# Replacements in a minibinder against a bacterial VOC family protein

Target, a bacterial VOC family protein: MSFESKDTAAREGKGGGLQINPYLFFNGNCEAAFTYYAEILGGTIVAMLPHEGTPAAEQVPAEWLGKVLHAKLKIGDQFLMASDAPPGRFAPPQGFSVNINIESPQEAERIFEALAKDGKVTMPIGQTFWALRFGMLVDQFGTPWMINCQEAS

Starting minibinder, 73 residues: MSKEELLEQFIEAAKKIMESLLEKNKDDKEKQKKIKNAYDKKVDYAKKNIESQPADYMRDVMMRFLMMLSYMQ

Computed backbone of the complex, before any changes:
């Protein structure tokens, strides 16, 4: 329905709210990942800075110059941040998932299927005793996600 | 926090990282030179860009510069 919903725990107009924003590391595919997330989640890329033209360029090999030094994706009043770790500094993400809370079952299924494309489904999306839809996956870029859809209150 | 305070805090943090790296590499003059150059260039970039860019953007870039510098250990 509306792409401009502001119902989050960390709304800027409310003053003083705590925000928790994931910072993700990729192995050279950060730009592709964030471009795809922006499309799927309805976000805006507010920063996409390559290593080239910055002093960090001297710390990466030539093939990494076009890779991402810093990226930031705005989704509503929330942010994701990321970069491509220099060669030898990357470790696959483990022990967490980025959880997406969604009120629409149709949106939950759409987002789950899009993120799961060319990835690995670890729990198929479906109804559970606590949620209208719930699923878990690791996407094609290695990011682990949970989709949790519960009724609007 | 003003942009001036942000820049000052960045320079102080970067200097501490550089000094730690130089001590860990006190017997390697070539690596010491690379460490000093990496520090100098990041500080110079921050100084040249801090006034023309949004403060939040520059804070994020400076944070990433500290990470990149720390990788030189």
């Amino acid at each position: 329905m509306s792409f401009e919903s502001k119902d989050t725990a960390a709304r800027e107009g409310k003053g003083g709210g705590l925000q928790i924003n994931p910072y993700l590391f990729f192995n050279g595919n950060c730009e592709a990942a964030f471009t795809y997330y922006a499309e799927i989640l309805g976000g805006t890329i507010v920063a996409m800075l390559p290593h080239e033209g910055t002093p960090a360029a001297e710390q990466v090999p030539a093939e990494w110059l076009g890779k991402v030094l810093h990226a930031k994706l705005k989704i509503g009043d929330q942010f994701l941040m990321a970069s491509d770790a220099p060669p030898g500094r990357f470790a696959p993400p483990q022990g967490f998932s980025v959880n997406i809370n969604i009120e629409s079952p149709q949106e939950a299924e759409r987002i789950f299927e899009a993120l799961a494309k060319d990835g690995k489904v670890t729990m198929p999306i479906g109804q559970t005793f606590w949620a209208l839809r719930f699923g878990m996956l690791v996407d094609q870029f290695g990011t682990p996600w949970m989709i949790n859809c519960q009724e609007a209150s | 926090m003003s942009k001036e305070e942000l820049l000052e805090q960045f320079i102080e943090a970067a200097k501490k990282i550089m000094e730690s790296l130089l001590e860990k590499n006190k017997d390697d003059k070539e690596k010491q030179k690379k460490i000093k150059n990496a520090y100098d260039k990041k500080v110079d970039y921050a100084k040249k860009n801090i006034e023309s860019q949004p403060a939040d953007y520059m804070r994020d870039v400076m944070m990433r510069f500290l990470m990149m510098l720390s990788y030189m250990q």

The site on the target comprised a stretch of sheet (including Y23, F25, A47, L69, H70, K72, M81 and S83), a short helix (P55 to Q59) and a loop bearing P86 and R89. The binder's second helix met the short helix through N37, K41, K42 and Y45. Its third helix, from Y57 to M72, ran across the sheet and reached both the short helix and the loop.

All structures and binding changes here were computed by a model, not measured. Each step was made on the current lead, the best design up to that point, and compared with it. Replacements always refer to binder positions.

## Step 1: Y71F+M72Q

Y71F+M72Q was predicted to impair binding. Binder F71 kept the tyrosine's packing on target P86 and R89 and its backbone hydrogen bond to R89. Binder Q72 only grazed target Q59 and R89, whereas methionine had rested against Q59. A polar amide may suit this position poorly, but the missing hydroxyl at 71 could also have mattered. The starting design remained the current lead.

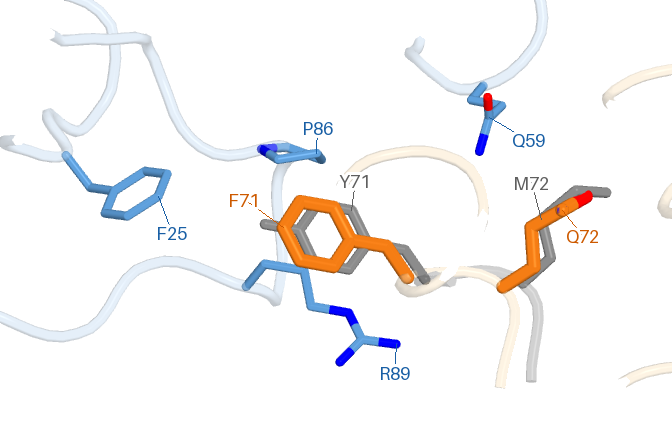
Y71F+M72Q near target F25, Q59, P86 and R89, with old side chains in gray, new ones in orange and target residues in blue. Only one of the repeated predictions is pictured each time, with dashes for its possible hydrogen bonds; some don't hold up in repeat predictions, and the text doesn't count them.

## Step 2: K42V+Y71Q

The prediction for K42V+Y71Q was damaging, and the pair was dropped. Binder V42 still touched target P55 but could not make the lysine's hydrogen bond to Q59. Binder Q71 held on to target R89 and lost P86, plausibly because a proline ring packs better against an aromatic face. Binder R64 and M68 also lost hydrogen bonds, so the disturbance was spread out.

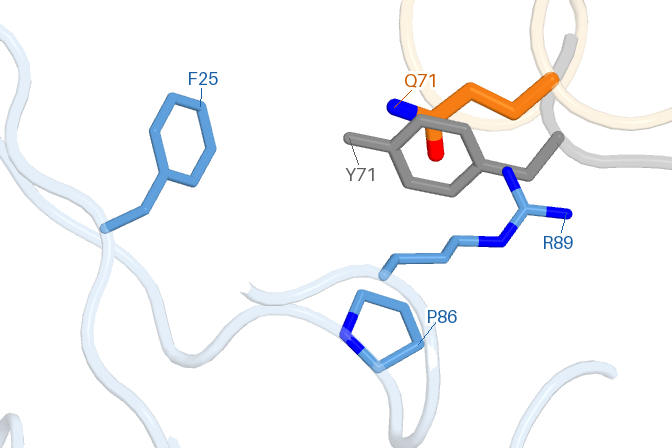
Y71Q beside target F25, P86 and R89.

## Step 3: M62Q+Q73D

M62Q+Q73D was predicted to improve binding and became the current lead. Binder position 62 had no lasting target contact as either residue. At the binder's C-terminus, Q73 had been similarly free, but D73 formed a salt bridge with target R89. This charge pairing was the likeliest source of the gain, although it was not tested alone. Binder M67 also picked up target Y23, while binder D60 let go of M81.

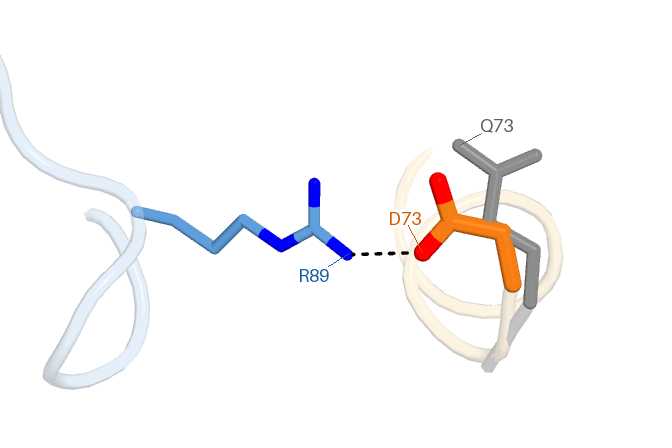
Q73D beside target R89.

## Step 4: R64N+Y71F

R64N+Y71F was predicted to be severely damaging and was discarded. Binder R64 had hydrogen-bonded to target S83 and to the backbone of target L69 and D84. The shorter N64 bonded to target Y23, H70 and S83 instead, and binder F71 lost the backbone bond to target R89. The new polar contacts apparently did not make up for arginine's reach to the backbone, though position 71 may have shared the cost.

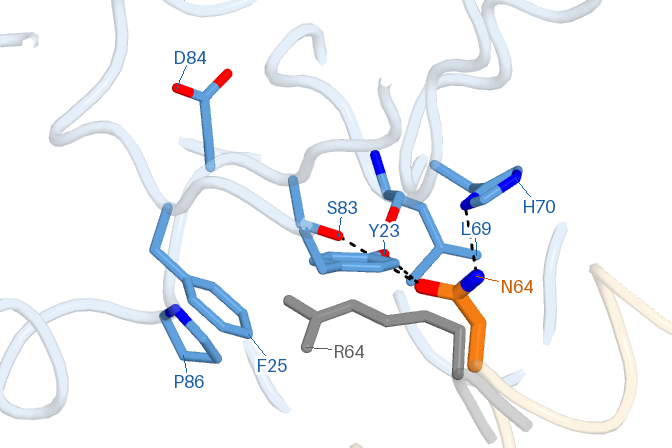
R64N among target Y23, F25, L69, H70, S83, D84 and P86.

## Step 5: F65L+D73Q

F65L+D73Q was predicted to be tolerated, leaving binding about the same and the current lead in place. Binder L65 covered target P55 as phenylalanine had, and binder V61 gained target L49, while binder M67 lost F25. Binder Q73 gave up the salt bridge to target R89, and binder Y71 lost its backbone bond there too. A gain at 65 may have offset the losses around R89.

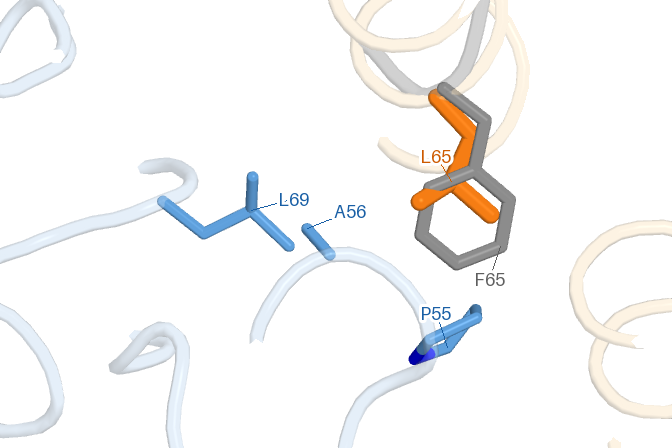
F65L near target P55, A56 and L69.

## Step 6: N37K+L69V

Predicted binding was sharply impaired by N37K+L69V, which was not kept. The variant had no reliable placement on the target. Binder N37 had hydrogen-bonded to target E58, and binder L69 had only brushed Q59. Those contacts did not explain so large a loss, since lysine could in principle pair with glutamate. Valine's weaker tendency to form helices was one possibility.

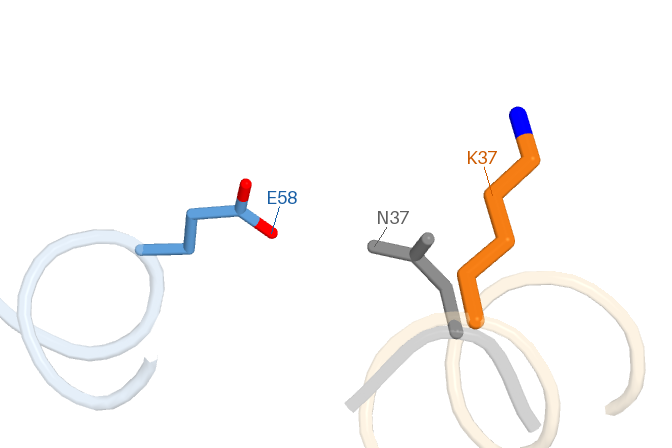
N37K near target E58, with the variant overlaid on the earlier design's pose.

## Step 7: F65S+L69F

F65S+L69F was predicted to be highly damaging and was rejected. The model could not settle on a bound arrangement. Binder F65 had offered a nonpolar surface to target P55, which a small, polar serine would be unlikely to supply. The added bulk at binder position 69, next to target Q59, could also have contributed.

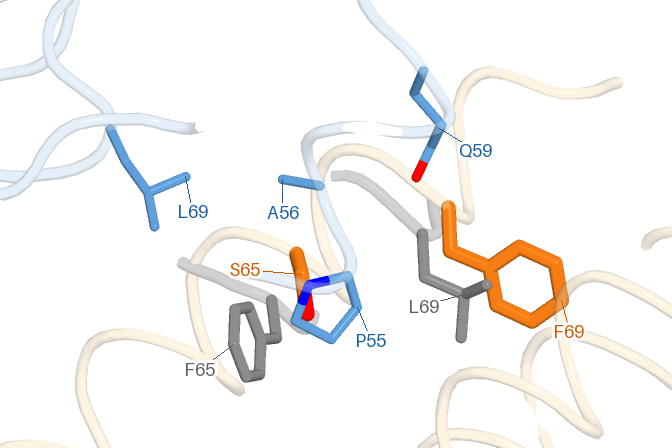
F65S+L69F near target P55, A56, Q59 and L69.

## Step 8: F65L+M72L

F65L+M72L was predicted to be advantageous and was carried forward as the current lead. As in step 5, binder L65 lay on target P55, binder V61 gained L49, and binder M67 lost F25. Binder L72 touched target Q59 more lightly than methionine had. Leucine at 65 may have let the helix seat better, this time with D73 retained, but a benefit from L72 could not be excluded.

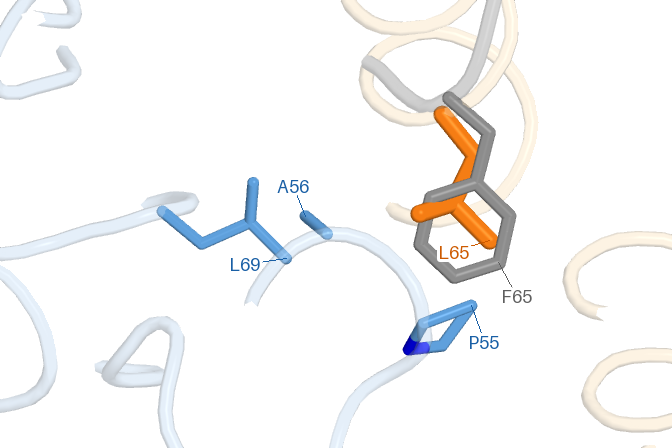
F65L near target P55, A56 and L69.

## Step 9: L65T+L69D

L65T+L69D was predicted to impair binding severely, so the current lead stood. No dependable pose emerged. Like serine, threonine at binder position 65 would offer target P55 less nonpolar surface than leucine or phenylalanine. Aspartate at binder position 69, previously in slight contact with target Q59, added a charge and a poor helix former.

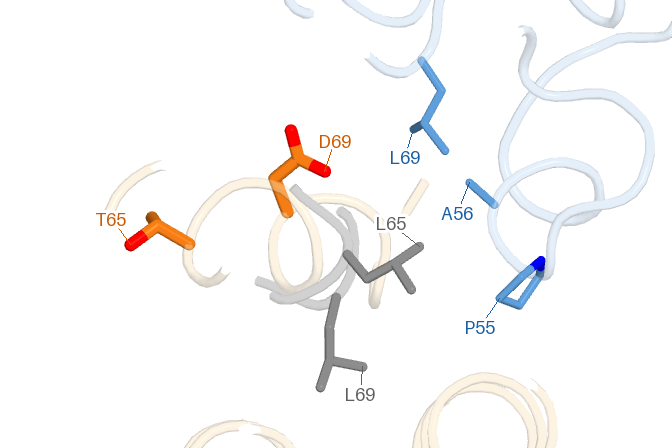
L65T+L69D near target P55, A56 and L69, with the variant overlaid on the earlier design's pose.

## Step 10: E12A+M68Y

E12A+M68Y was predicted to be damaging and was set aside. Binder position 12 stayed clear of the target. Binder Y68 kept methionine's contacts with target A56, Q59, L69 and P86, and added packing and a hydrogen bond to H51. Next to it, binder R64 gained a bond to target Y23 but stopped packing against S83. The rigid ring may have fitted less easily than methionine, or E12 may have supported the binder's fold.

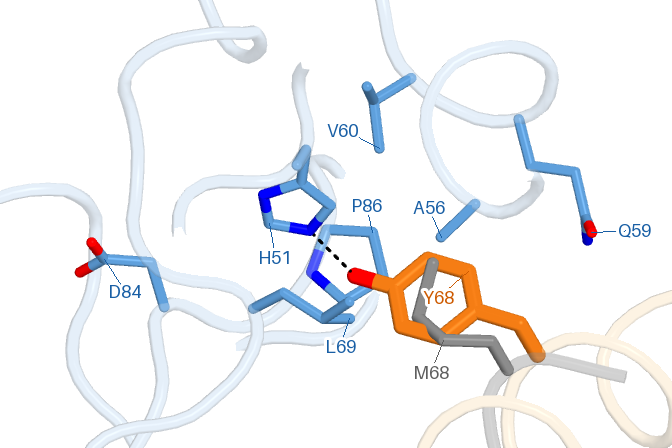
M68Y among target H51, A56, Q59, V60, L69, D84 and P86.

## Step 11: Y45F+D60E

With Y45F+D60E, binding was predicted to be impaired, and the current lead was retained. Binder F45 lay on target T54 and P55 just as tyrosine had. Binder E60 preserved the salt bridge to target K72, while adding a hydrogen bond to H70 and packing on K72 and M81. The contacts gave no clear reason for the decline.

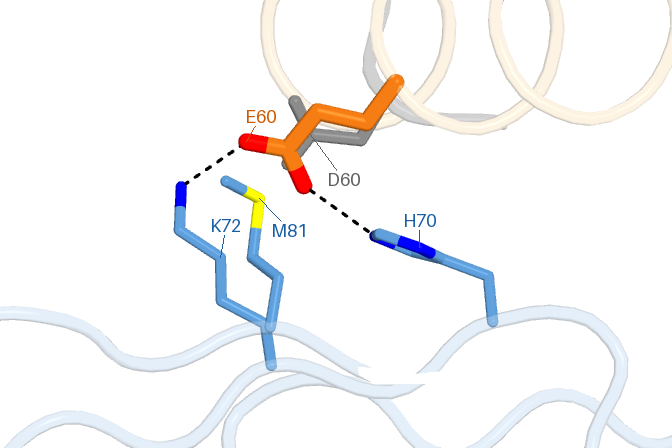
D60E beside target H70, K72 and M81.

## Step 12: R64Y+M68R

R64Y+M68R was predicted to be very damaging and went no further. The binder could not be placed with confidence. Tyrosine at binder position 64 probably could not reproduce arginine's bonds to target S83 and the L69 backbone. Arginine at binder position 68 would bring a charge into the largely nonpolar pocket of target A56, L69 and P86. Either could have been responsible.

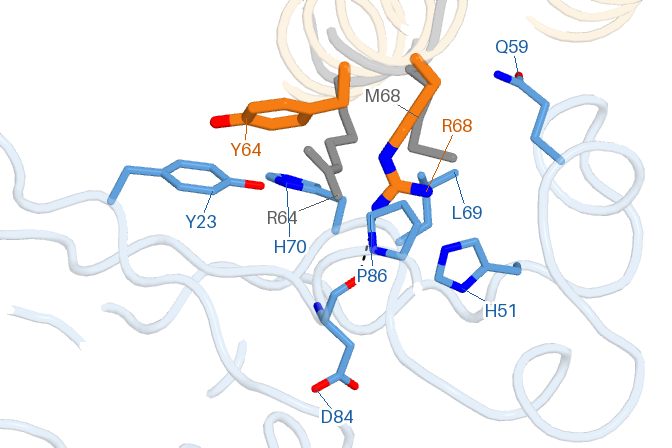
R64Y+M68R among target Y23, H51, Q59, L69, H70, D84 and P86.

## Step 13: N37H+K42N

N37H+K42N was predicted to improve binding, making it the current lead. Binder H37 maintained the hydrogen bond to target E58. Binder N42 stayed against target P55 without the lysine's bond to Q59, and binder M68 lost its contact with target L69. No new interaction accounted for the gain, but the bond from position 42 appeared dispensable.

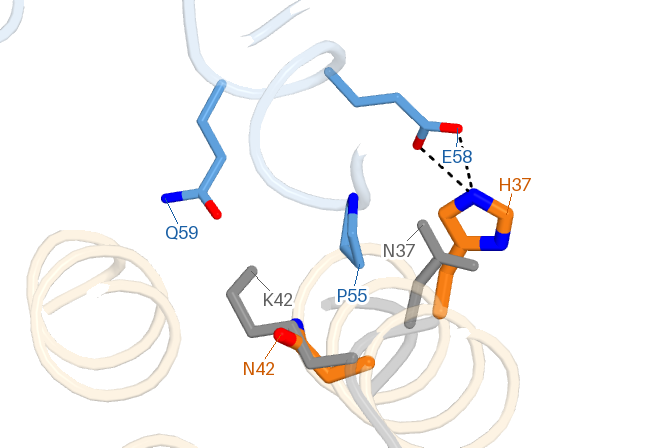
N37H+K42N near target P55, E58 and Q59.

## Step 14: Y45N+R64N

A large impairment was predicted for Y45N+R64N, which was abandoned. The model found no trustworthy pose. The pair removed the binder ring covering target T54 and P55, along with the arginine bonded to target S83 and the L69 backbone. Since N64 had still allowed a pose in step 4, losing the ring may have added to the harm.

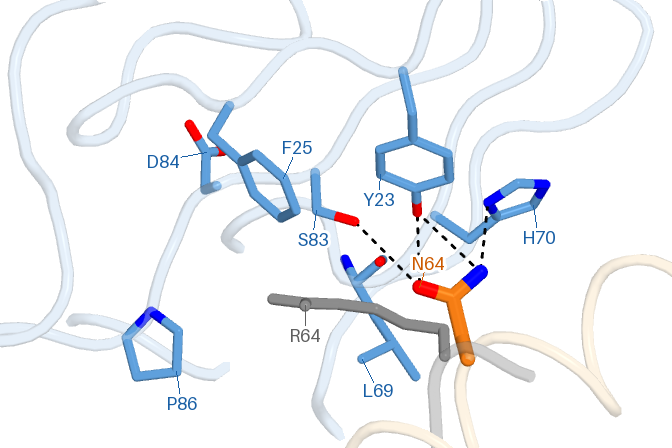
R64N among target Y23, F25, L69, H70, S83, D84 and P86.

## Step 15: N42L+Y57F

N42L+Y57F was predicted to impair binding and was not adopted. Binder L42 touched target P55, as asparagine had. Binder Y57 had rested on target A47, but F57 left it and only skimmed L49. The hydroxyl may have helped position the ring, although a nonpolar residue at 42 could also have been unfavorable.

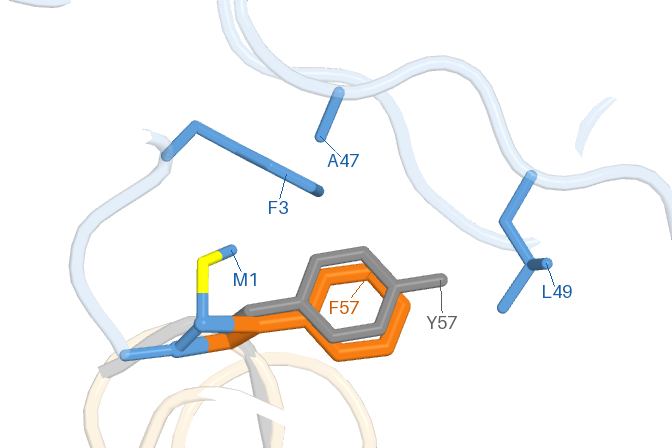
Y57F near target M1, F3, A47 and L49.

## Step 16: N42A+M63V

The model predicted N42A+M63V to be damaging, and the current lead was kept. Binder A42 scarcely reached target P55, and binder V63 lost the contact that methionine had made with target Y23. Binder M68 regained target L69. Both new side chains were probably too short to cover their partners.

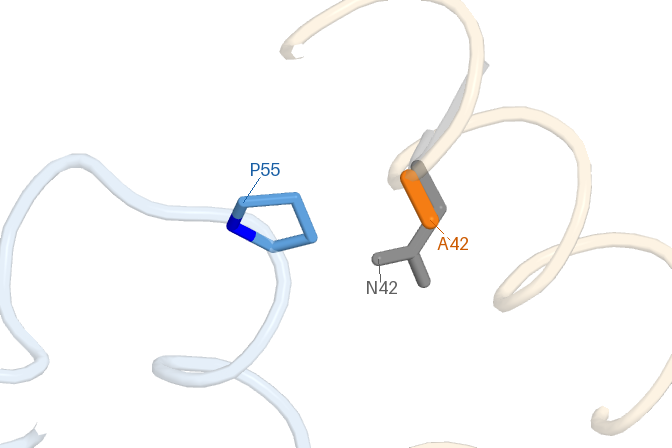
N42A beside target P55.

## Step 17: L69F+Y71Q

Binding was predicted to be impaired by L69F+Y71Q, which was discarded. Binder F69 brushed target Q59 much as leucine had. Binder Q71 kept target R89 but lost P86, as in step 2, again suggesting a need for the ring. A pose survived with F69 here, which pointed toward S65 as the larger problem in step 7, though the background differed.

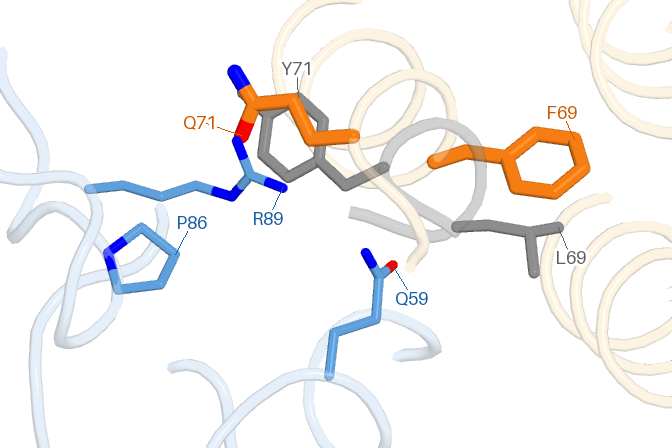
L69F+Y71Q near target Q59, P86 and R89.

## Step 18: Y45E+L69E

Y45E+L69E was predicted to be strongly damaging and left the current lead unchanged. No bound arrangement was convincing. Binder E45 removed the ring from target T54 and P55, and binder E69 put a charge where leucine had grazed target Q59. Both acids may also have been repelled by nearby target E58.

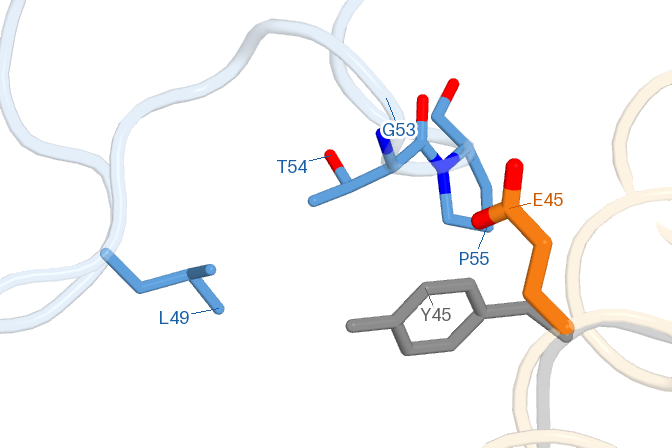
Y45E near target L49, G53, T54 and P55, with the variant overlaid on the earlier design's pose.

## The final design

The best design, from step 13, carried N37H+K42N+M62Q+F65L+M72L+Q73D. It was predicted to bind far better than the start, with a confidently modelled interface.

Final sequence: MSKEELLEQFIEAAKKIMESLLEKNKDDKEKQKKIKHAYDKNVDYAKKNIESQPADYMRDVQMRLLMMLSYLD

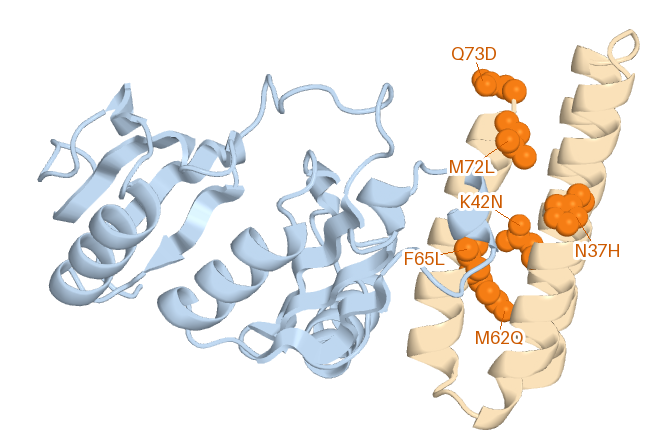
The whole final complex, with the target in pale blue, the binder in pale orange and side chains that differ from the start as orange spheres.

## What this target wants from a binder

Because replacements came in pairs, preferences at single positions remained inferences. The predictions favored nonpolar cover for the target's short helix: an aromatic ring at binder 45 on T54 and P55, leucine or phenylalanine at 65 on P55, methionine at 68 among A56, Q59 and P86, and leucine at 72 against Q59. At the edge, histidine at binder 37 bonded to target E58, and asparagine at 42 touched P55.

Along the sheet, they favored binder R64 bonded to target S83 and the L69 backbone, binder D60 paired with target K72, and binder Y57, V61 and M63 on target A47, L49 and Y23, respectively. At the loop, they favored binder Y71 on target P86 and R89, with binder D73 answering the charge of R89.

The predictions argued against replacing binder R64, placing polar residues at 45 or 65, putting a charge at 68, or shortening 63. Every variant that replaced binder L69 also fared worse, despite its slight target contact. Added contacts, as with binder Y68 and E60, did not by themselves ensure better predicted binding.